Designing a nanobody against a DUF448 domain-containing protein

The target is a DUF448 domain-containing protein from Actinomycetota: MTPLRTCVVCRASKPSGELVRVGYDAGRSWYLGTGNGRGAWWCQTGECRRDVPTGRLVRALRRPISLADGEAIASLLQGEQLDSSGVVRD

The starting nanobody, numbered sequentially along its chain rather than by an antibody scheme: QVQLVESGGGLVQAGGSLTLSCVASGRTSSLYRMGWFRQAPGKEREFVAAIGLHSGIKNYADSVKGRFTISRDDAKNTVYLQMNSLKPEETAVYYCAASSSPFAFRGAEEYDYWGQGTQVTVSS

Here is the predicted structure of the unmutated complex.
Amino acid sequence: MTPLRTCVVCRASKPSGELVRVGYDAGRSWYLGTGNGRGAWWCQTGECRRDVPTGRLVRALRRPISLADGEAIASLLQGEQLDSSGVVRD
Amino acid sequence: QVQLVESGGGLVQAGGSLTLSCVASGRTSSLYRMGWFRQAPGKEREFVAAIGLHSGIKNYADSVKGRFTISRDDAKNTVYLQMNSLKPEETAVYYCAASSSPFAFRGAEEYDYWGQGTQVTVSS
Repeated sequence: MTPLRTCVVCRASKPSGELVRVGYDAGRSWYLGTGNGRGAWWCQTGECRRDVPTGRLVRALRRPISLADGEAIASLLQGEQLDSSGVVRD
Repeated sequence: QVQLVESGGGLVQAGGSLTLSCVASGRTSSLYRMGWFRQAPGKEREFVAAIGLHSGIKNYADSVKGRFTISRDDAKNTVYLQMNSLKPEETAVYYCAASSSPFAFRGAEEYDYWGQGTQVTVSS
């Protein structure tokens, strides 16, 4: 049985294969897919992937969500690849 | 409103280097992303590079990775494109673009503000 997860935008419960997960890890920063720690889930397709609902993310991830975090999450949801050079402080 | 002014275009020999600048003015505090597009004669405008103004995350078209570097001077509201190892097929008008959406990626339609463009000509 594929576990159900809730989309952070539309609140629909779906099999996890119909959603994408964004996680955070101190060593990796923001990432798509399976990983340790808390994550949040979006519908795999459609308009849900064009929203970063900060209040729900703060609750789901139990961490503050800065403007920089919002940019990183938005990039991941739109299919941008984030390598080690893509998360660089100047 | 936001105004974007490019500079730094010109004529350069193949293999050479050139730095473009884009100065943003007006209501720049609402911007999330700035970047560069280019349009060669008879072609559609294509994505070159972009930078997140809060995260510093940089994105490049595959054709320019390793040769072009986008950067920002936070104090001057200026974004730069350092172009190295230039090829004749990179002759184009280069446009600065900016968006108030963090979801602006590679699509030109996602950018709200545009500069007038600066010509880059790479001779063989």

All structures and binding outcomes here are computed predictions, with no experiment behind them.

Design 1. The template, meaning the best design so far, is initially the starting nanobody. Its Tyr32, in CDR1, rests against the target's helical residues Leu67 and Glu71. Is binding up, down or flat after Tyr32 to Gly? Prediction: Down, by a large margin. The variant has no reliably modelled placement on the target. Glycine lacks a side chain, so the mutation probably uncovers the helix and may loosen the loop too.

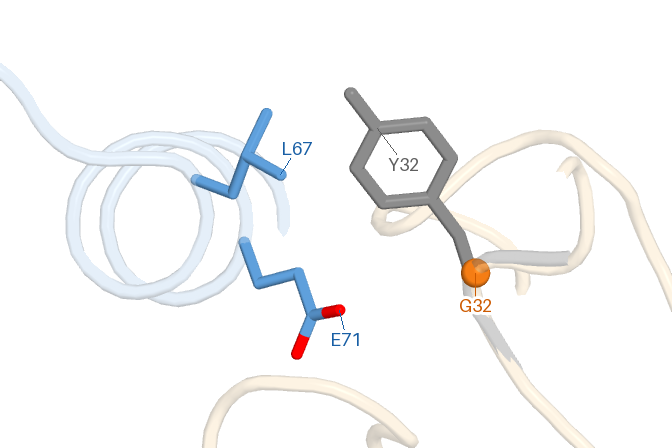
Tyr32 to Gly, laid onto the template's pose, with the old side chain in gray, the new residue in orange and the target's Leu67 and Glu71 in blue. Here and below, any dashes link polar atoms that lie close in one sampled model; the text goes by what most predictions agree on, which may be fewer bonds.

Design 2. The binder's Ile57, in CDR2, touches the target's Ala72 and Leu82. Does Ile57 to Ser cost us anything in binding? Prediction: Yes, a great deal is lost. No trustworthy arrangement of the complex emerges. Both target residues are nonpolar, and a small, polar serine is probably a poor replacement for the hydrocarbon between them.

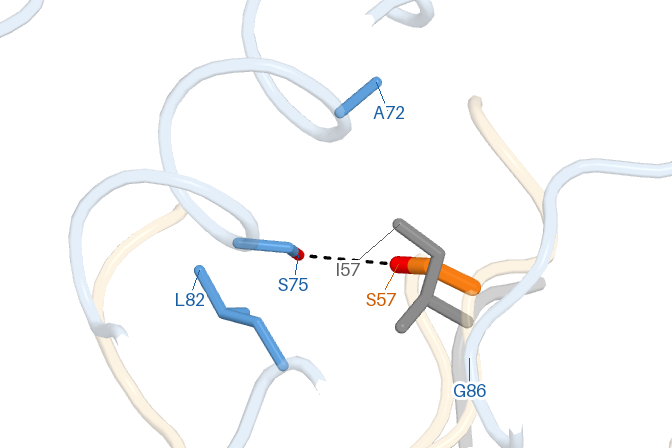
Ile57 to Ser, with the target's Ala72, Ser75, Leu82 and Gly86.

Design 3. Next door, the binder's Gly56 only grazes the target's Glu71. What is Gly56 to Ser likely to do to binding? Prediction: Likely nothing. Serine makes the same glancing contact, which suggests that a small side chain fits here but finds nothing useful to do. The template keeps Gly56.

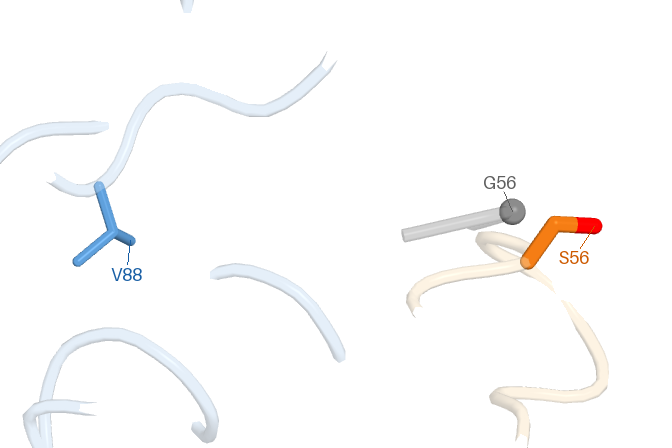
Gly56 to Ser, with the target's Val88.

Design 4. The binder's Phe105, in CDR3, lies against the target's Ser75, Gln78 and Glu80. If we can afford only variants that improve binding, does Phe105 to Arg qualify? Prediction: It qualifies; binding goes up sharply. Arginine gives up Ser75 and Gln78 but forms a salt bridge with Glu80. Elsewhere, the binder's Lys58 gains a hydrogen bond to the backbone of the target's Ser85, while its Ser55 and Ile57 lose touch with the target's Ala68 and Ala72, respectively. This polar, acidic patch seems better served by arginine's guanidinium group than by a nonpolar ring. Arg105 joins the template.

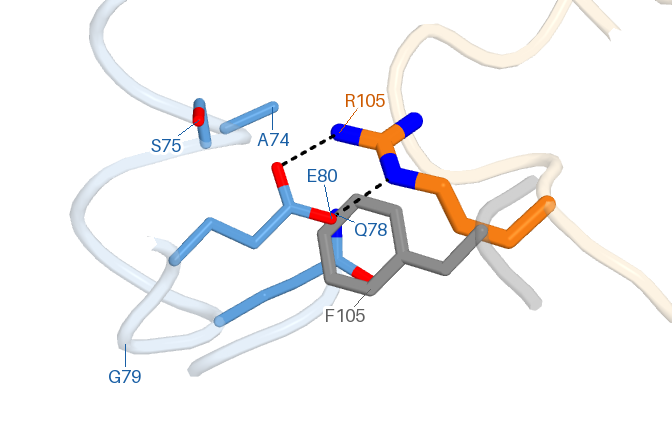
Phe105 to Arg, with the target's Ser75, Gln78 and Glu80.

Design 5. The binder's Tyr32 still leans on the target's Leu67 and Glu71. Does Tyr32 to Trp disrupt association with the target? Prediction: No, association is about the same. Tryptophan covers the same residues. The binder's Ile57 regains the target's Ala72 and its Asn59 hydrogen-bonds to the target's Glu80, but its Lys58 loses the bond to Ser85 and its Pro102 leaves the target's helix. Either aromatic ring apparently provides enough cover, and Tyr32 stays.

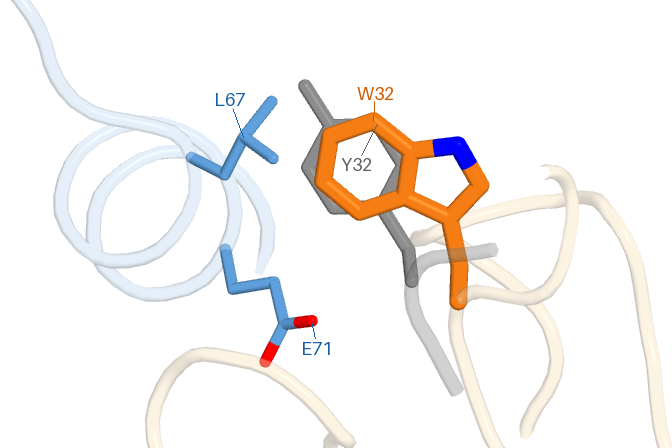
Tyr32 to Trp, with the target's Leu67 and Glu71.

Design 6. The binder's Phe103, in CDR3, nestles among the target's Arg49, Arg50, Asp51, Val52, Ala74, Leu77 and Gln78. Is binding up, down or flat after Phe103 to Leu? Prediction: Far down. Leucine reaches only Arg50, Ala74 and Gln78, and the binder's Pro102 comes away from Ala74. Although hydrophobic, leucine probably lacks the size and flat face needed to fill this pocket. The template keeps Phe103.

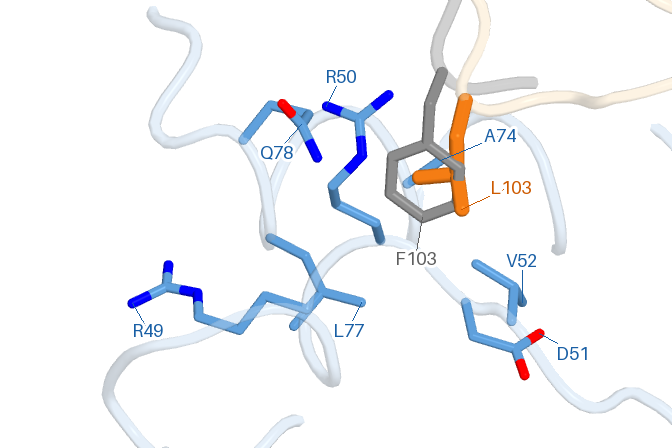
Phe103 to Leu, with the target's Arg49 through Val52, Ala74, Leu77 and Gln78.

Design 7. The binder's Ser55, in CDR2, touches the target's Glu71 and makes both side-chain and backbone hydrogen bonds with it. Does Ser55 to Arg cost us any binding? Prediction: No, it gains binding. Arginine keeps the backbone bond and lies across the target's Ala68, Glu71 and Ala72. The binder's Gly56 and Ile57 add backbone hydrogen bonds to Glu71, and Ile57 also presses against it, while His54 and Pro102 stop doing so. No salt bridge appears, so the benefit plausibly comes from arginine's hydrocarbon stem covering the alanines and from the reseated loop. Arg55 is carried forward alongside Arg105.

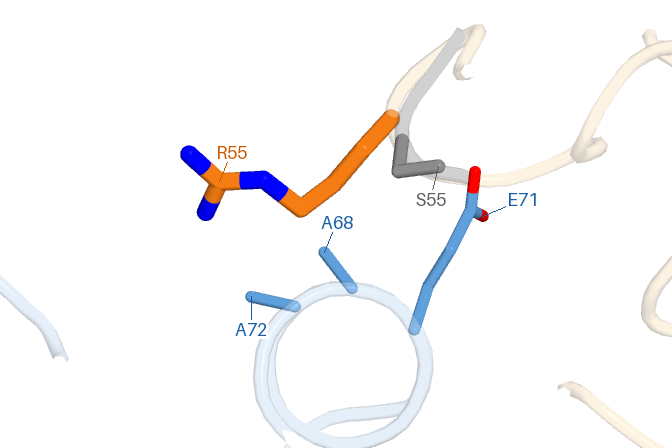
Ser55 to Arg, with the target's Ala68, Glu71 and Ala72.

Design 8. The binder's Phe103 still sits between the target's Arg49 to Val52 stretch and its Ala74, Leu77 and Gln78. What is Phe103 to Ile likely to do to binding? Prediction: Likely diminish it greatly. The variant cannot be placed on the target with confidence. Isoleucine branches close to the backbone and is shorter than phenylalanine, so it probably cannot occupy the same space.

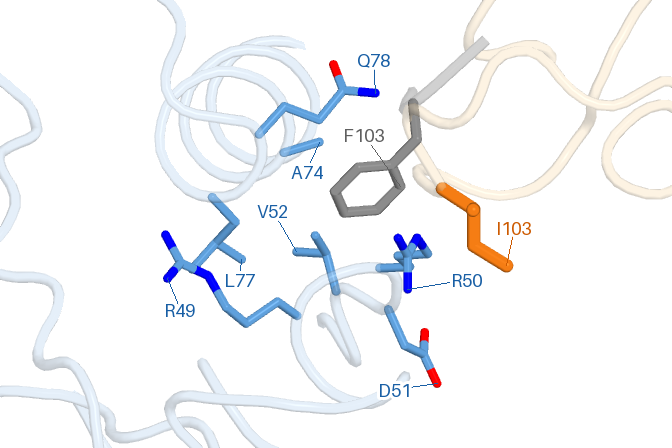
Phe103 to Ile, with the target's Arg49 through Val52, Ala74, Leu77 and Gln78.

Design 9. With Arg55 now in the template, the binder's Phe103 has the same target neighbors as in design 6. On a budget that covers only improvements, does Phe103 to Leu qualify in this setting? Prediction: It doesn't; binding falls steeply. Leucine now touches the target's Arg50, Asp51, Val52, Ala74 and Gln78, and the binder's Pro102 picks up Val52. Arg49 and Leu77 remain out of reach, again suggesting an underfilled pocket.

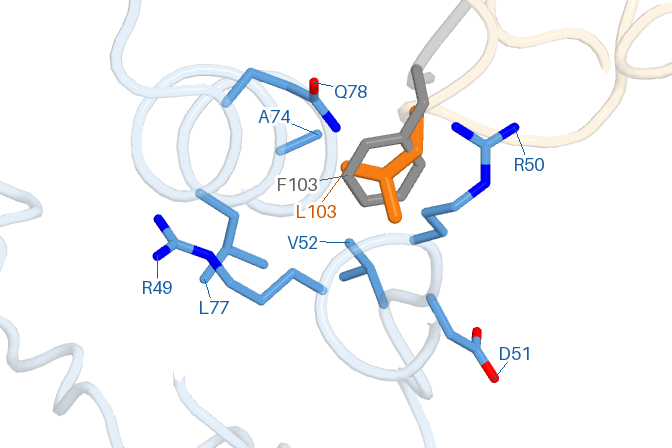
Phe103 to Leu in the Arg55 template, with the target's Arg49 through Val52, Ala74, Leu77 and Gln78.

Design 10. The binder's Arg55 spans the target's Ala68, Glu71 and Ala72, with a backbone hydrogen bond to Glu71. Does Arg55 to Asn disrupt association? Prediction: Yes, association is weakened. Asparagine adds a side-chain hydrogen bond to Glu71 but leaves both alanines. The binder's Leu53, His54 and Pro102 gain contacts with Glu71, while Gly56 and Ile57 lose theirs. This resembles the earlier serine arrangement and suggests that covering the alanines is worth more than a side-chain hydrogen bond. Arg55 stays.

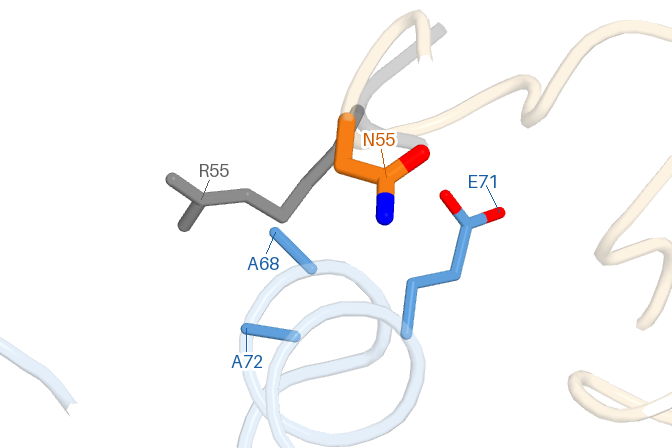
Arg55 to Asn, with the target's Ala68, Glu71 and Ala72.

Design 11. The binder's Pro102, in CDR3, sits against the target's Ala74. Is binding up, down or flat after Pro102 to Arg? Prediction: Down, and heavily. No dependable model of the complex results. A long, charged side chain may be too much for this nonpolar spot, and losing proline's rigidity could also unsettle the binder's neighboring Phe103.

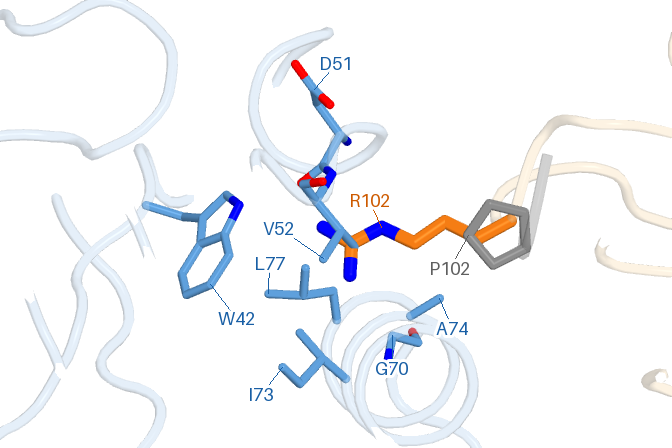
Pro102 to Arg, laid onto the template's pose, with the target's Trp42, Val52, Ile73, Ala74 and Leu77.

Design 12. The binder's Arg105 forms a salt bridge with the target's Glu80. Does Arg105 to Lys cost us anything? Prediction: Yes, much binding is lost. Lysine lies against Glu80 and keeps the salt bridge, so the contacts do not explain the drop. Arginine's flat group can make paired hydrogen bonds with a carboxylate, which may matter here. Arg105 stays.

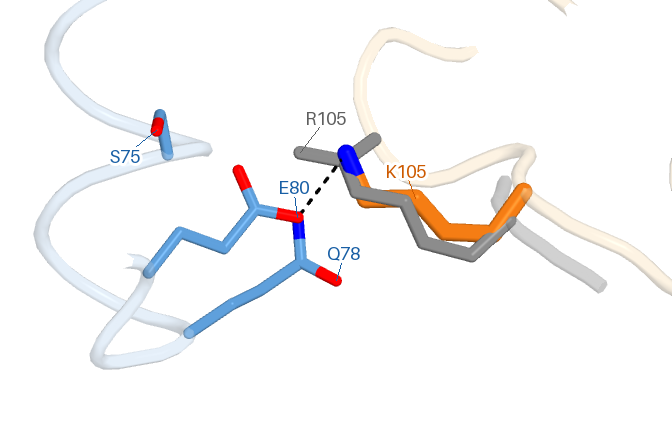
Arg105 to Lys, with the target's Ser75, Gln78 and Glu80.

Design 13. The pocket around the binder's Phe103 includes the target's polar Arg49, Arg50, Asp51 and Gln78 as well as its nonpolar Val52, Ala74 and Leu77. What is Phe103 to Asn likely to do to binding? Prediction: Likely diminish it severely. Asparagine touches Arg50 and Asp51 and hydrogen-bonds to Gln78, but misses all the nonpolar residues. The binder's Pro102 reaches Val52 and its Arg105 bonds to Gln78, while its Ile57 stops pressing on the target's Glu71. The added hydrogen bonds apparently cannot replace a buried ring.

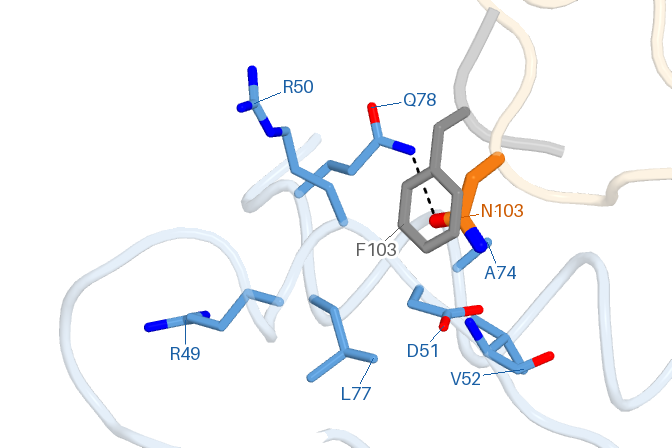
Phe103 to Asn, with the target's Arg49 through Val52, Ala74, Leu77 and Gln78.

Design 14. The binder's Asn59, in CDR2, touches the target's Val88. If only improvements are worth making, does Asn59 to Arg qualify? Prediction: It doesn't; binding goes far down. Arginine keeps Val88 and forms a salt bridge with the target's Glu80, but the binder's Gly56 and Ile57 lose their hold on the target's Glu71. The bulky side chain may shift CDR2 or compete with the binder's Arg105, which already pairs with Glu80. The template keeps Asn59.

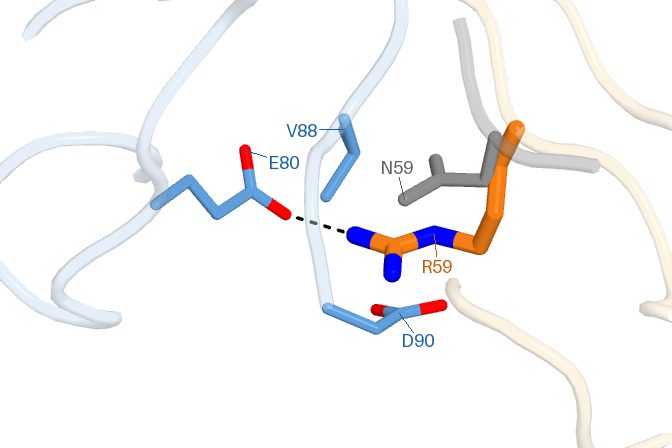
Asn59 to Arg, with the target's Glu80, Val88 and Asp90.

Design 15. The binder's Arg55 still covers the target's Ala68, Glu71 and Ala72. Does Arg55 to Ile disrupt association? Prediction: No, association is promoted. Isoleucine touches the same residues and keeps the backbone hydrogen bond to Glu71. Elsewhere, the binder's Arg106 gains a salt bridge with the target's Asp90. Position 55 evidently needs no charge, and a compact hydrophobic side chain may cover the alanines more efficiently, though the new salt bridge could contribute too. Ile55 replaces Arg55 in the template.

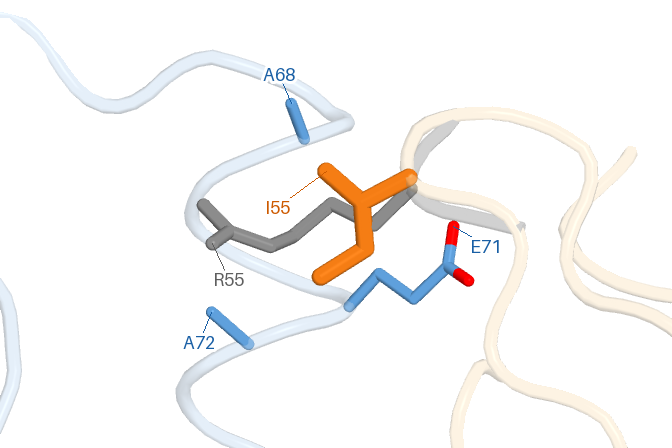
Arg55 to Ile, with the target's Ala68, Glu71 and Ala72.

Design 16. The binder's Lys58, in CDR2, hydrogen-bonds to the backbone of the target's Ser85, touches Val87, and pairs backbone to backbone with Gly86 and Val88. Is binding up, down or flat after Lys58 to Tyr? Prediction: Far down. Tyrosine lies against the target's Arg89 and pairs with Val88 and Asp90 instead. The binder's Gly56 and Ile57 now meet Val88, and its Tyr60 bonds to Asp90. Gly56 and Ile57 also lose their backbone bonds to the target's Glu71, and Ile57 leaves Leu82. The target's tail appears to slip out of register, perhaps because lysine helped fix its position. Lys58 stays.

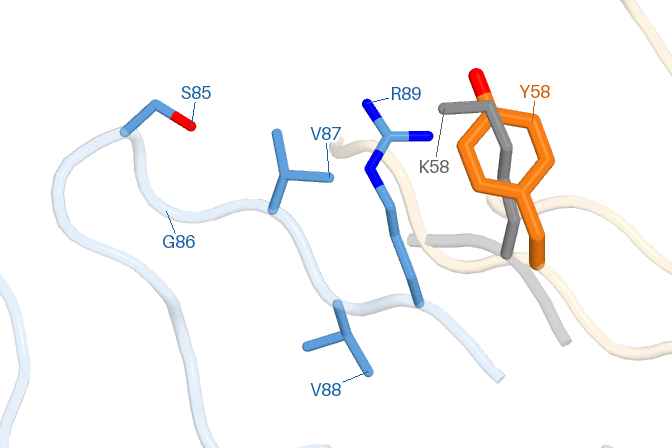
Lys58 to Tyr, with the target's Ser85 through Arg89.

The best overall is design 15, which carries Ser55 to Ile and Phe105 to Arg. It has a confidently modelled interface and is predicted to bind far better than the starting nanobody.

Its sequence: QVQLVESGGGLVQAGGSLTLSCVASGRTSSLYRMGWFRQAPGKEREFVAAIGLHIGIKNYADSVKGRFTISRDDAKNTVYLQMNSLKPEETAVYYCAASSSPFARRGAEEYDYWGQGTQVTVSS

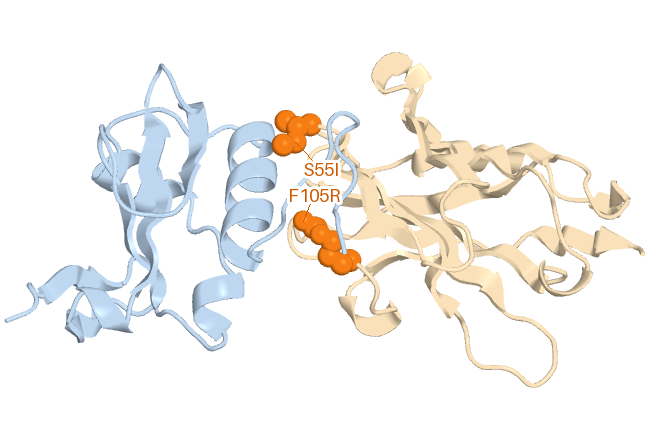
The final complex, with the target in pale blue, the binder in pale orange and the side chains that differ from the start as orange spheres.

For this target, the predictions favor a CDR3 with phenylalanine at 103, filling the pocket by the target's Val52, Ala74 and Leu77, proline beside it at 102, and arginine at 105 facing the target's Glu80. Along the target's helix from Leu67 to Ala72, they favor an aromatic ring at binder position 32, hydrophobic isoleucines at 55 and 57, and a CDR2 backbone free to hydrogen-bond with Glu71. Glycine or serine serves at 56. The binder's Lys58 and Asn59 suit the target's tail from Ser85 to Val88. Salt bridges from the binder's Glu110 to the target's Arg50, and from its Lys65 and Arg106 to the target's Asp90, complete the modelled interface, though none of these residues is mutated here.

The predictions disfavor stripping bulk from binder positions 32, 57 or 103, short polar side chains at 55, arginine at 59 or 102, and tyrosine at 58. They also warn against treating lysine as a stand-in for arginine at 105, and against adding a salt bridge or hydrogen bond at the expense of nonpolar packing or the CDR2 backbone's hold on the target's Glu71.